Editing a minibinder against an Atopobiaceae ERCC4 domain-containing protein

Target, the ERCC4 domain-containing protein from Atopobiaceae: MPKTKPKALGTAWETDVVRYTRSQLGDERIERRALHGSKDMGDIHGLFAHGYEGIIECKRVRDMGAKALAEYQRQTLDERENADADFALLVVKNFNHSVGEAFCWVTMRDLARIALPLMVCDGWLDASDETWVCMPYSTACALMRGDR

Starting binder: MSKIDEAIELLEKIFKKNGLKLSKEQKEELKKQLEKNGDKLSGKSPEEWEEIVNDAAERAKGFDPEVATVIILVLVIFAI

A model of the two together, with the target as the first chain:
Amino acid sequence: MPKTKPKALGTAWETDVVRYTRSQLGDERIERRALHGSKDMGDIHGLFAHGYEGIIECKRVRDMGAKALAEYQRQTLDERENADADFALLVVKNFNHSVGEAFCWVTMRDLARIALPLMVCDGWLDASDETWVCMPYSTACALMRGDR
Amino acid sequence: MSKIDEAIELLEKIFKKNGLKLSKEQKEELKKQLEKNGDKLSGKSPEEWEEIVNDAAERAKGFDPEVATVIILVLVIFAI
């Protein structure tokens, strides 16, 4: 039995997320980011929702605790800034579940961008970048599609 | 039982009345927000919270329950 390296497992997860996201949004521009220099810019780019451009950070880890989650969330926001993206999603593998059941973390600020057609209230686009919401990735895709 | 635990139980009941279920992760984040903004919780009655959730549920009408849950949760957190 061959031993799969951690990098290959992470790359496979990224590929699964790309394929799923393309199928959910009908958009082939979504792709894995090619490796470049020293800057971390997220794992997936070419993602568009409601006129906003986003990145996805993918994590494949077992037994993720609150400290690790907070670090991944910070990393995701740093990558959003490095990529000059409008929003960022942190998509964490839900082991033994479909890609659509993956844990998708997004800030309230970025959620306003991916759910724009559905949520209109004063100050919505200026919502907190420190408040994270978790949803199934299928739900995040539904918001990015904007259909009912 | 703390005021925050009571608030989470209240909101869970209100979501359940609307046919919705909060995940473990969603309840944990709601708890964090209530702890961070604890004094703001006392400014709303159970009836006011129910009105907020019912209005949000109307906006989410026609979506799958999981999507509706996220929409309503976000509006509740925004109201904090």
């Amino acid at each position: 039995m061959p031993k799969t390296k951690p990098k290959a497992l992470g790359t496979a997860w990224e590929t699964d997320v790309v394929r799923y996201t393309r199928s959910q949004l009908g958009d082939e521009r979504i792709e894995r980011r090619a490796l470049h220099g020293s800057k971390d810019m997220g794992d997936i780019h070419g993602l568009f929702a409601h006129g906003y451009e986003g990145i996805i950070e993918c994590k494949r880890v077992r037994d993720m605790g609150a400290k690790a989650l907070a670090e991944y969330q910070r990393q995701t926001l740093d990558e959003r800034e490095n990529a000059d993206a409008d929003f960022a999603l942190l998509v964490v593998k839900n082991f033994n579940h479909s890609v659509g059941e993956a844990f998708c973390w997004v800030t309230m600020r970025d959620l306003a961008r991916i759910a724009l057609p559905l949520m209109v209230c004063d100050g919505w686009l200026d919502a907190s970048d420190e408040t994270w919401v978790c949803m199934p990735y299928s739900t995040a895709c539904a918001l990015m599609r904007g259909d009912r | 039982m703390s005021k925050i635990d009571e608030a989470i139980e209240l909101l869970e009941k209100i979501f359940k009345k609307n046919g919705l279920k909060l995940s473990k992760e969603q309840k944990e984040e709601l708890k964090k927000q209530l702890e961070k903004n604890g004094d703001k919780l006392s400014g709303k009655s159970p009836e006011e919270w129910e009105e907020i959730v019912n209005d949000a549920a109307e906006r989410a009408k026609g979506f799958d329950p999981e999507v509706a849950t996220v929409i309503i949760l976000v509006l509740v957190i925004f109201a904090i």

All structures and binding outcomes here were predicted by computation, and none was measured in an assay.

The first variant put leucine in place of Arg59 and serine in place of Ala60, in the binder's third helix. Arg59 had hydrogen-bonded to the target's Val120 backbone and, through its own backbone, to Arg148, which Ala60 only grazed. The pair came out behind the starting design in the prediction. No reliable pose emerged; leucine's inability to form side-chain hydrogen bonds may have contributed.

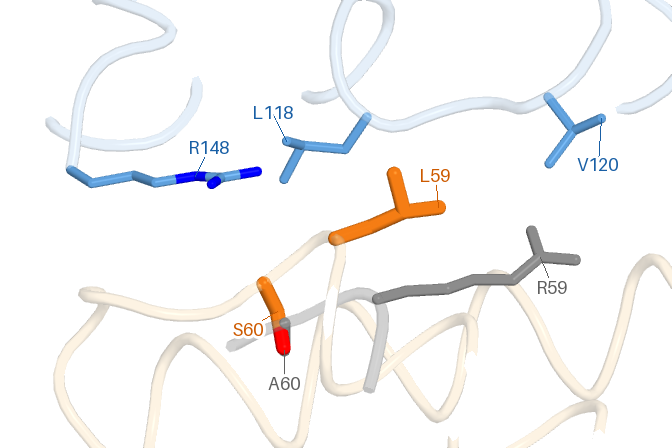
Leucine in place of Arg59 and serine in place of Ala60 near Leu118, Val120 and Arg148, with old side chains gray, new ones orange and target residues blue. In every panel, a dashed line is a polar contact in that particular model; a bond that most other predictions lack is treated as absent in the text.

Next came aspartate in place of Phe63, a binder loop residue resting against the target's Leu118, Asp147 and Arg148. This ranked far lower, with an uncertain pose. Aspartate probably gave up the ring's packing while bringing negative charge close to Asp147.

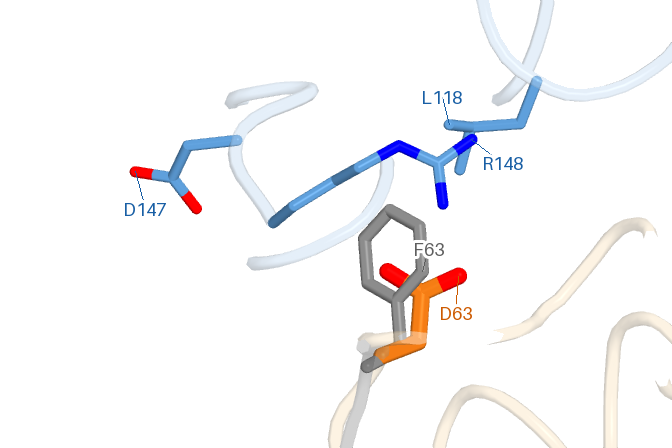
Aspartate in place of Phe63, overlaid on the earlier pose, with the target's Leu118, Asp147 and Arg148.

Another variant combined lysine in place of Arg59 with two edits in the fourth helix, lysine in place of Glu66 and glutamate in place of Ile77. Arg59 had bonded to the target's Val120 and Arg148, Glu66 had skimmed Pro136, Ser138 and Thr139, and Ile77 had leaned on Met108. The prediction put it far behind and could not place it reliably. A charge against greasy Met108 was one plausible cost.

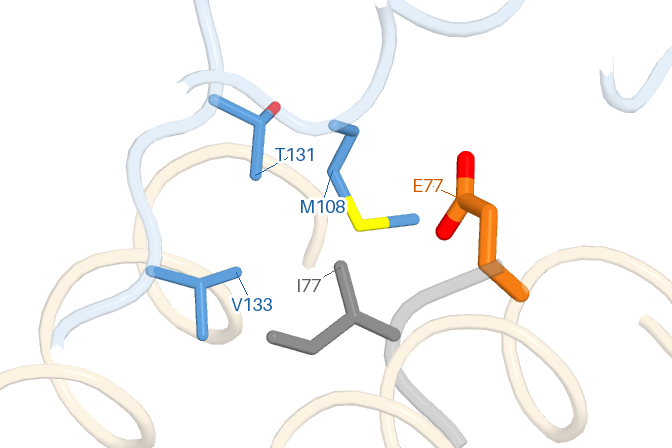
Glutamate in place of Ile77, overlaid on the earlier pose, with the target's Met108, Thr131 and Val133.

Leucine in place of Glu66 changed only that light contact with the target's Pro136, Ser138 and Thr139. It ranked lower and lacked a dependable pose. So faint a contact hardly explained the drop, though a polar residue may suit the nearby hydroxyls better.

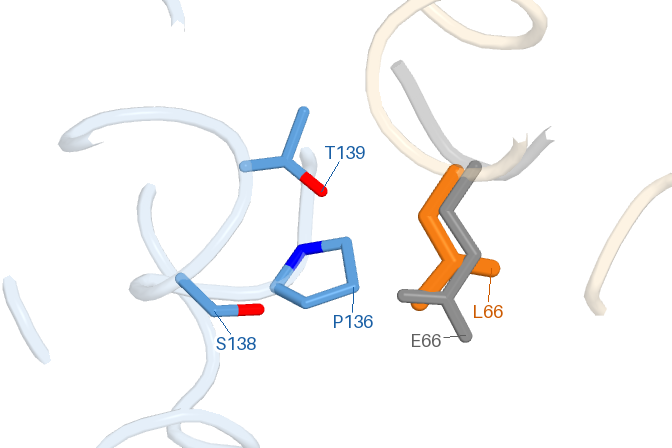
Leucine in place of Glu66, overlaid on the earlier pose, with the target's Pro136, Ser138 and Thr139.

Tyrosine in place of Glu29, in the second helix, came with tyrosine in place of Arg59 and tryptophan in place of Val74, in the fourth. Glu29 had brushed the target's Trp105 and Trp132, Arg59 had bonded to Val120 and Arg148, and Val74 had nestled among Met108, Leu111, Met119, Trp124 and Val133. The variant fell far behind in the prediction. Its pose was unresolved, but tryptophan may have overfilled valine's niche.

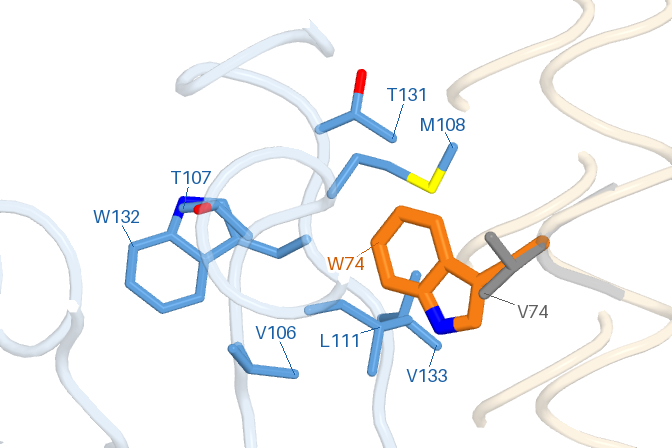
Tryptophan in place of Val74, overlaid on the earlier pose, with target residues including Met108, Leu111 and Val133.

Then came glutamine in place of Glu25, histidine in place of Arg59 and glycine in place of Phe63. Glu25, in the second helix, had lain against the target's Phe103 and Cys134, while the other two had engaged Val120, Leu118, Asp147 and Arg148 between them. This set ranked lower, without a trustworthy pose. Removing the ring was a likely contributor, though it was not isolated.

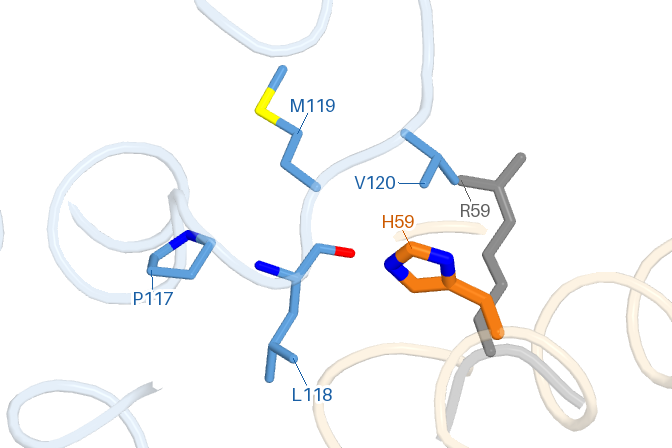
Histidine in place of Arg59, with the target's Pro117, Leu118, Met119 and Val120.

In the fourth helix, phenylalanine in place of Ile71 was paired with arginine in place of Phe78. Ile71 had touched the target's Met119, and Phe78 its Met108 and Trp124. The pair came out behind in the prediction. With the placement uncertain, neither the added bulk nor the lost ring could be singled out.

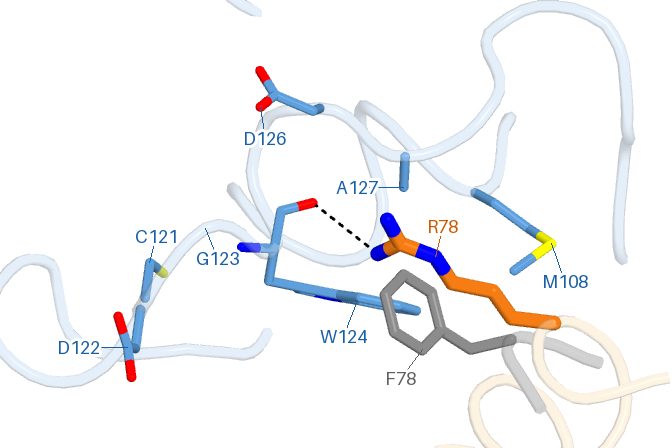
Arginine in place of Phe78, with target residues including Met108, Cys121 and Trp124.

Phenylalanine in place of Lys61 and methionine in place of Phe63 altered the binder's loop. Lys61's backbone had bonded to the target's Arg148, and Phe63 had covered Leu118, Asp147 and Arg148. The result ranked far lower and gave no firm pose. Flexible methionine may be a poor substitute for a flat ring, although the other edit could also have mattered.

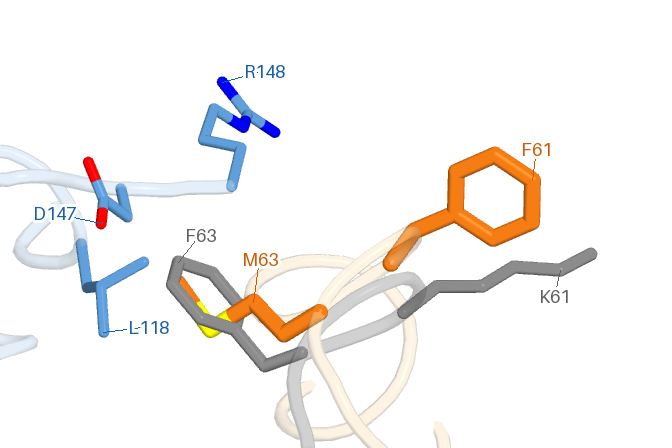
Methionine in place of Phe63 and phenylalanine in place of Lys61, with the target's Leu118, Asp147 and Arg148.

Alanine in place of Glu66 accompanied arginine in place of Phe78, changing the light touch around the target's Thr139 and the packing on Met108 and Trp124. The prediction left this far behind, with no settled pose to explain why. The starting design remained the incumbent.

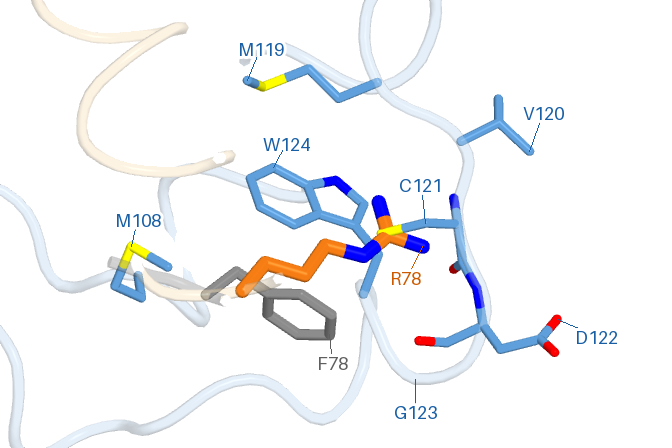
Arginine in place of Phe78, overlaid on the earlier pose, with target residues including Met108, Met119 and Trp124.

The next variant had alanine in place of Glu25, serine in place of Glu29 and, in the fourth helix, isoleucine in place of Val67. Glu25 had contacted the target's Phe103 and Cys134, Glu29 had grazed Trp105 and Trp132, and Val67 had rested on Thr139. It came out far ahead in the prediction, and all three edits were carried forward.

Ala25 now met the target's Trp105 and Cys134, Ser29 bonded to the Trp132 backbone and touched Val133, and Ile67 reached Leu118, Leu143, Asp147 and Arg148. The binder's Asp64 gained a backbone-to-backbone bond with the target's Arg148, replacing those from Arg59 and Lys61. Smaller, uncharged residues probably let the second helix approach the target's strand while isoleucine filled more space, but the credit could not be divided.

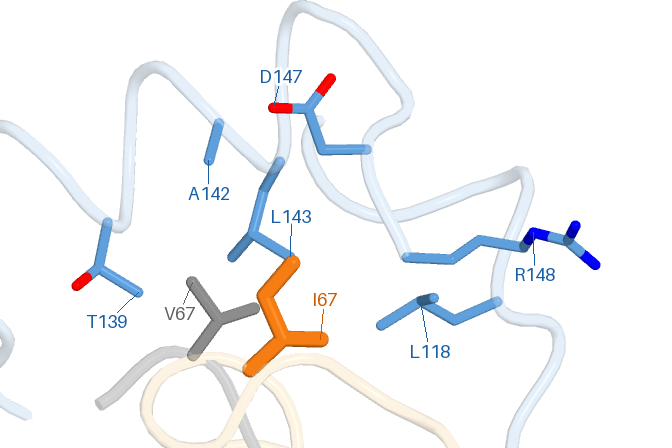
Isoleucine in place of Val67, with target residues including Leu118, Thr139, Leu143 and Arg148.

On that incumbent, asparagine in place of Gln33, in the second helix, joined tyrosine in place of Phe63. Gln33 had hydrogen-bonded to the target's Thr131, and Phe63 had lain on Leu118 and Arg148. The variant ranked higher and became the incumbent. Asn33 bonded to the target's Trp132 backbone, while Tyr63 kept the ring's packing and added a hydrogen bond to Arg148. Either new bond may have helped.

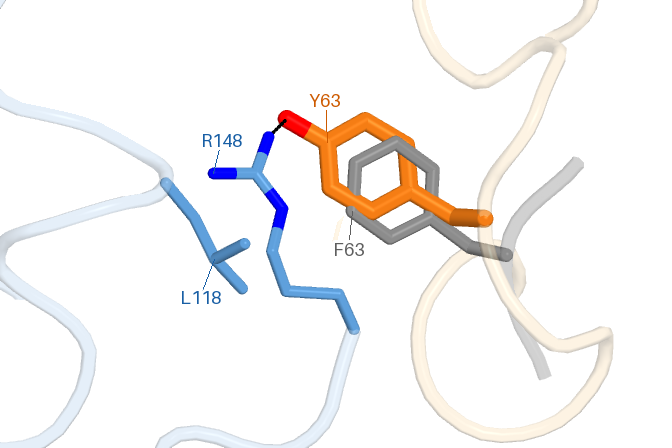
Tyrosine in place of Phe63, with the target's Leu118 and Arg148.

Glutamine in place of Lys32 changed a second-helix residue that had rested on the target's Leu69 and Trp105. It came out ahead in the prediction and was kept. Gln32 stayed against Trp105 and hydrogen-bonded to the target's Gln73. A neutral amide likely suited this partly nonpolar spot better than a charge.

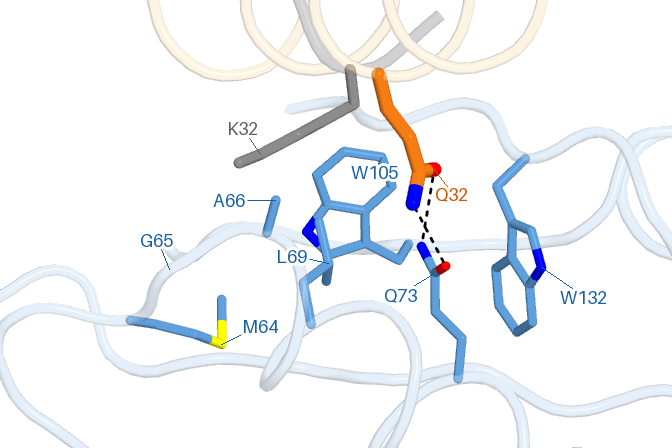
Glutamine in place of Lys32, with target residues including Leu69, Gln73 and Trp105.

Phenylalanine in place of Leu34, in the second helix, was tried with lysine in place of Arg59 and lysine in place of Phe78. Leu34 had made no consistent contact, Arg59 had bonded to the target's Val120 backbone, and Phe78 had touched Met108, Cys121, Trp124 and Ala127. The variant ranked about level, so the incumbent stayed. Phe34 also found no steady partner, Lys59 lay on the target's Trp124, and Lys78 touched Met108 and Trp124 while bonding to the latter's backbone. New contacts may have offset the lost ones.

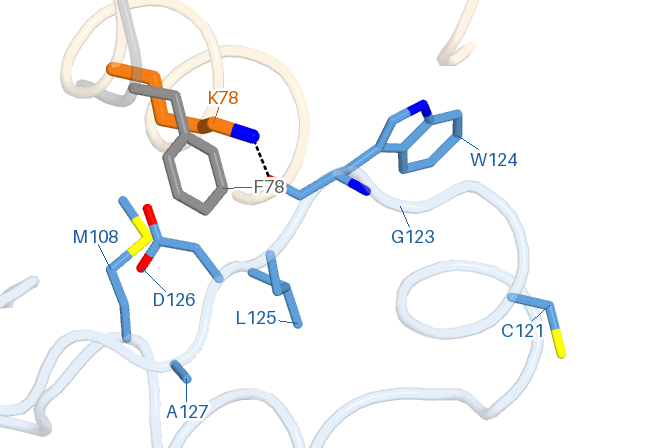
Lysine in place of Phe78, with target residues including Met108, Cys121, Trp124 and Ala127.

Serine in place of Asp64, in the loop, was then paired with lysine in place of Phe78. Asp64's backbone had bonded to the target's Arg148, and Phe78 had packed around Met108 and Trp124. The prediction was essentially tied, and neither edit was kept. Ser64 preserved the backbone bond and added a side-chain bond to Arg148's backbone, while Lys78 touched Met108 and bonded to the Gly123 backbone. Lysine's long stem apparently supplied some of the ring's packing.

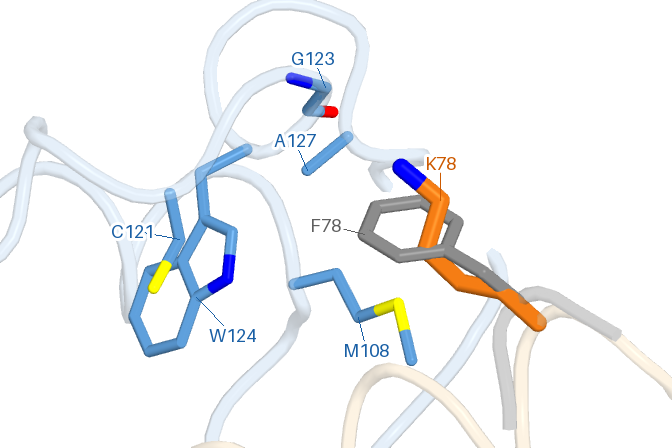
Lysine in place of Phe78, with target residues including Met108, Gly123 and Trp124.

Glutamine in place of Asn33 restored the original residue where asparagine had bonded to the target's Trp132 backbone. This ranked lower than the incumbent. Gln33 lost that bond and only brushed Thr131, suggesting that the shorter amide had the better reach and had contributed to the earlier gain.

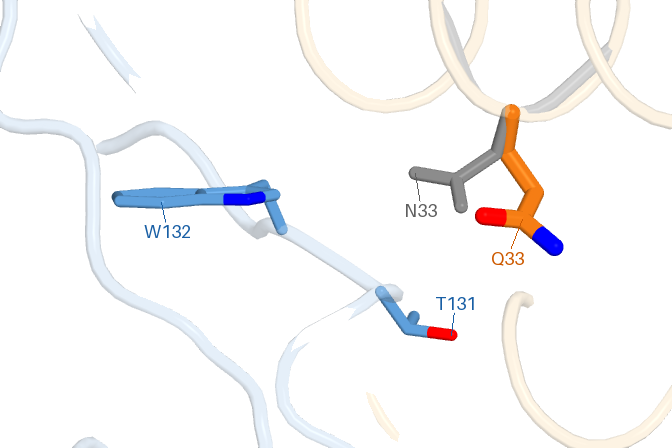
Glutamine in place of Asn33, with the target's Thr131 and Trp132.

Tyrosine in place of Ser29 came with glutamine in place of Glu35, also in the second helix, and glutamate in place of Asp64. In the incumbent, Ser29 had touched the target's Val133 and Cys134 and bonded to the Cys134 backbone, Glu35 had grazed Ala66, and Asp64 had bonded to Arg148. The variant came out far behind in the prediction. Glu64 kept its backbone bond and Gln35 had no lasting contact. Tyr29 bonded instead to the target's Glu101 backbone and lay against Phe103, Met135 and Pro136, while the binder's Ser23, Lys24 and Ala25 lost contacts. The bulky ring probably displaced that end of the helix.

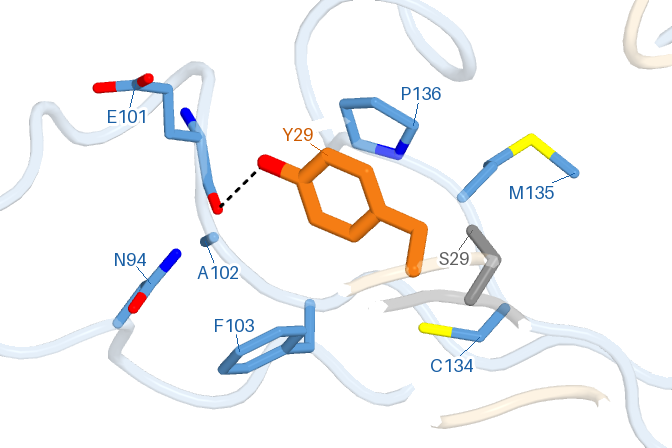
Tyrosine in place of Ser29, with the old binder overlaid on the new pose and target residues including Glu101, Phe103, Cys134 and Pro136.

The best design overall carried Ala25, Ser29, Gln32, Asn33, Tyr63 and Ile67. It ranked far higher than the start, with a confidently predicted interface.

Final binder: MSKIDEAIELLEKIFKKNGLKLSKAQKESLKQNLEKNGDKLSGKSPEEWEEIVNDAAERAKGYDPEIATVIILVLVIFAI

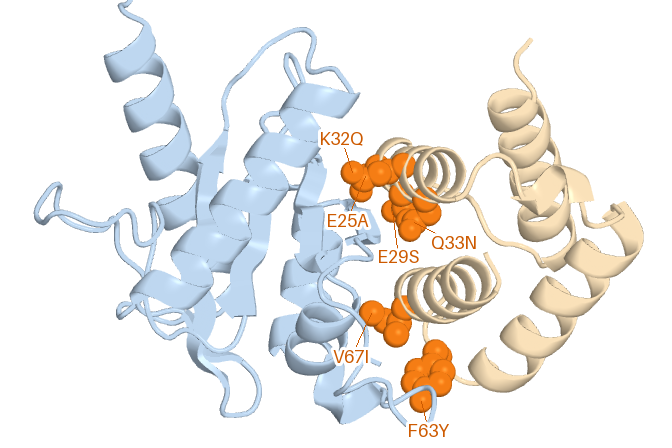
The final complex, with the target pale blue, the binder pale orange and side chains that differ from the start as orange spheres.

For this target, the predictions favor a second helix with small residues at binder positions 25 and 29, close to the target's Phe103 and Cys134. They also favor neutral amides, glutamine at 32 for the target's Gln73 and asparagine at 33 for its Trp132 backbone. Near the target's Leu118 and Arg148, they favor an aromatic ring at binder position 63, isoleucine at 67 and a backbone hydrogen bond from 64.

The binder's Ile71, Val74, Ile77 and Phe78 supplied nonpolar packing across the target's Leu118, Val120, Met108 and Trp124, and its Glu66 bonded to Thr139 in the final model. Lysine appeared tolerable at 59 and 78 in the improved design. The predictions argue against aspartate at 63, leucine at 66 and glutamine at 33. On weaker evidence from combined edits, they also discourage bulky rings at 29 or 74, glutamate at 77 and arginine at 78.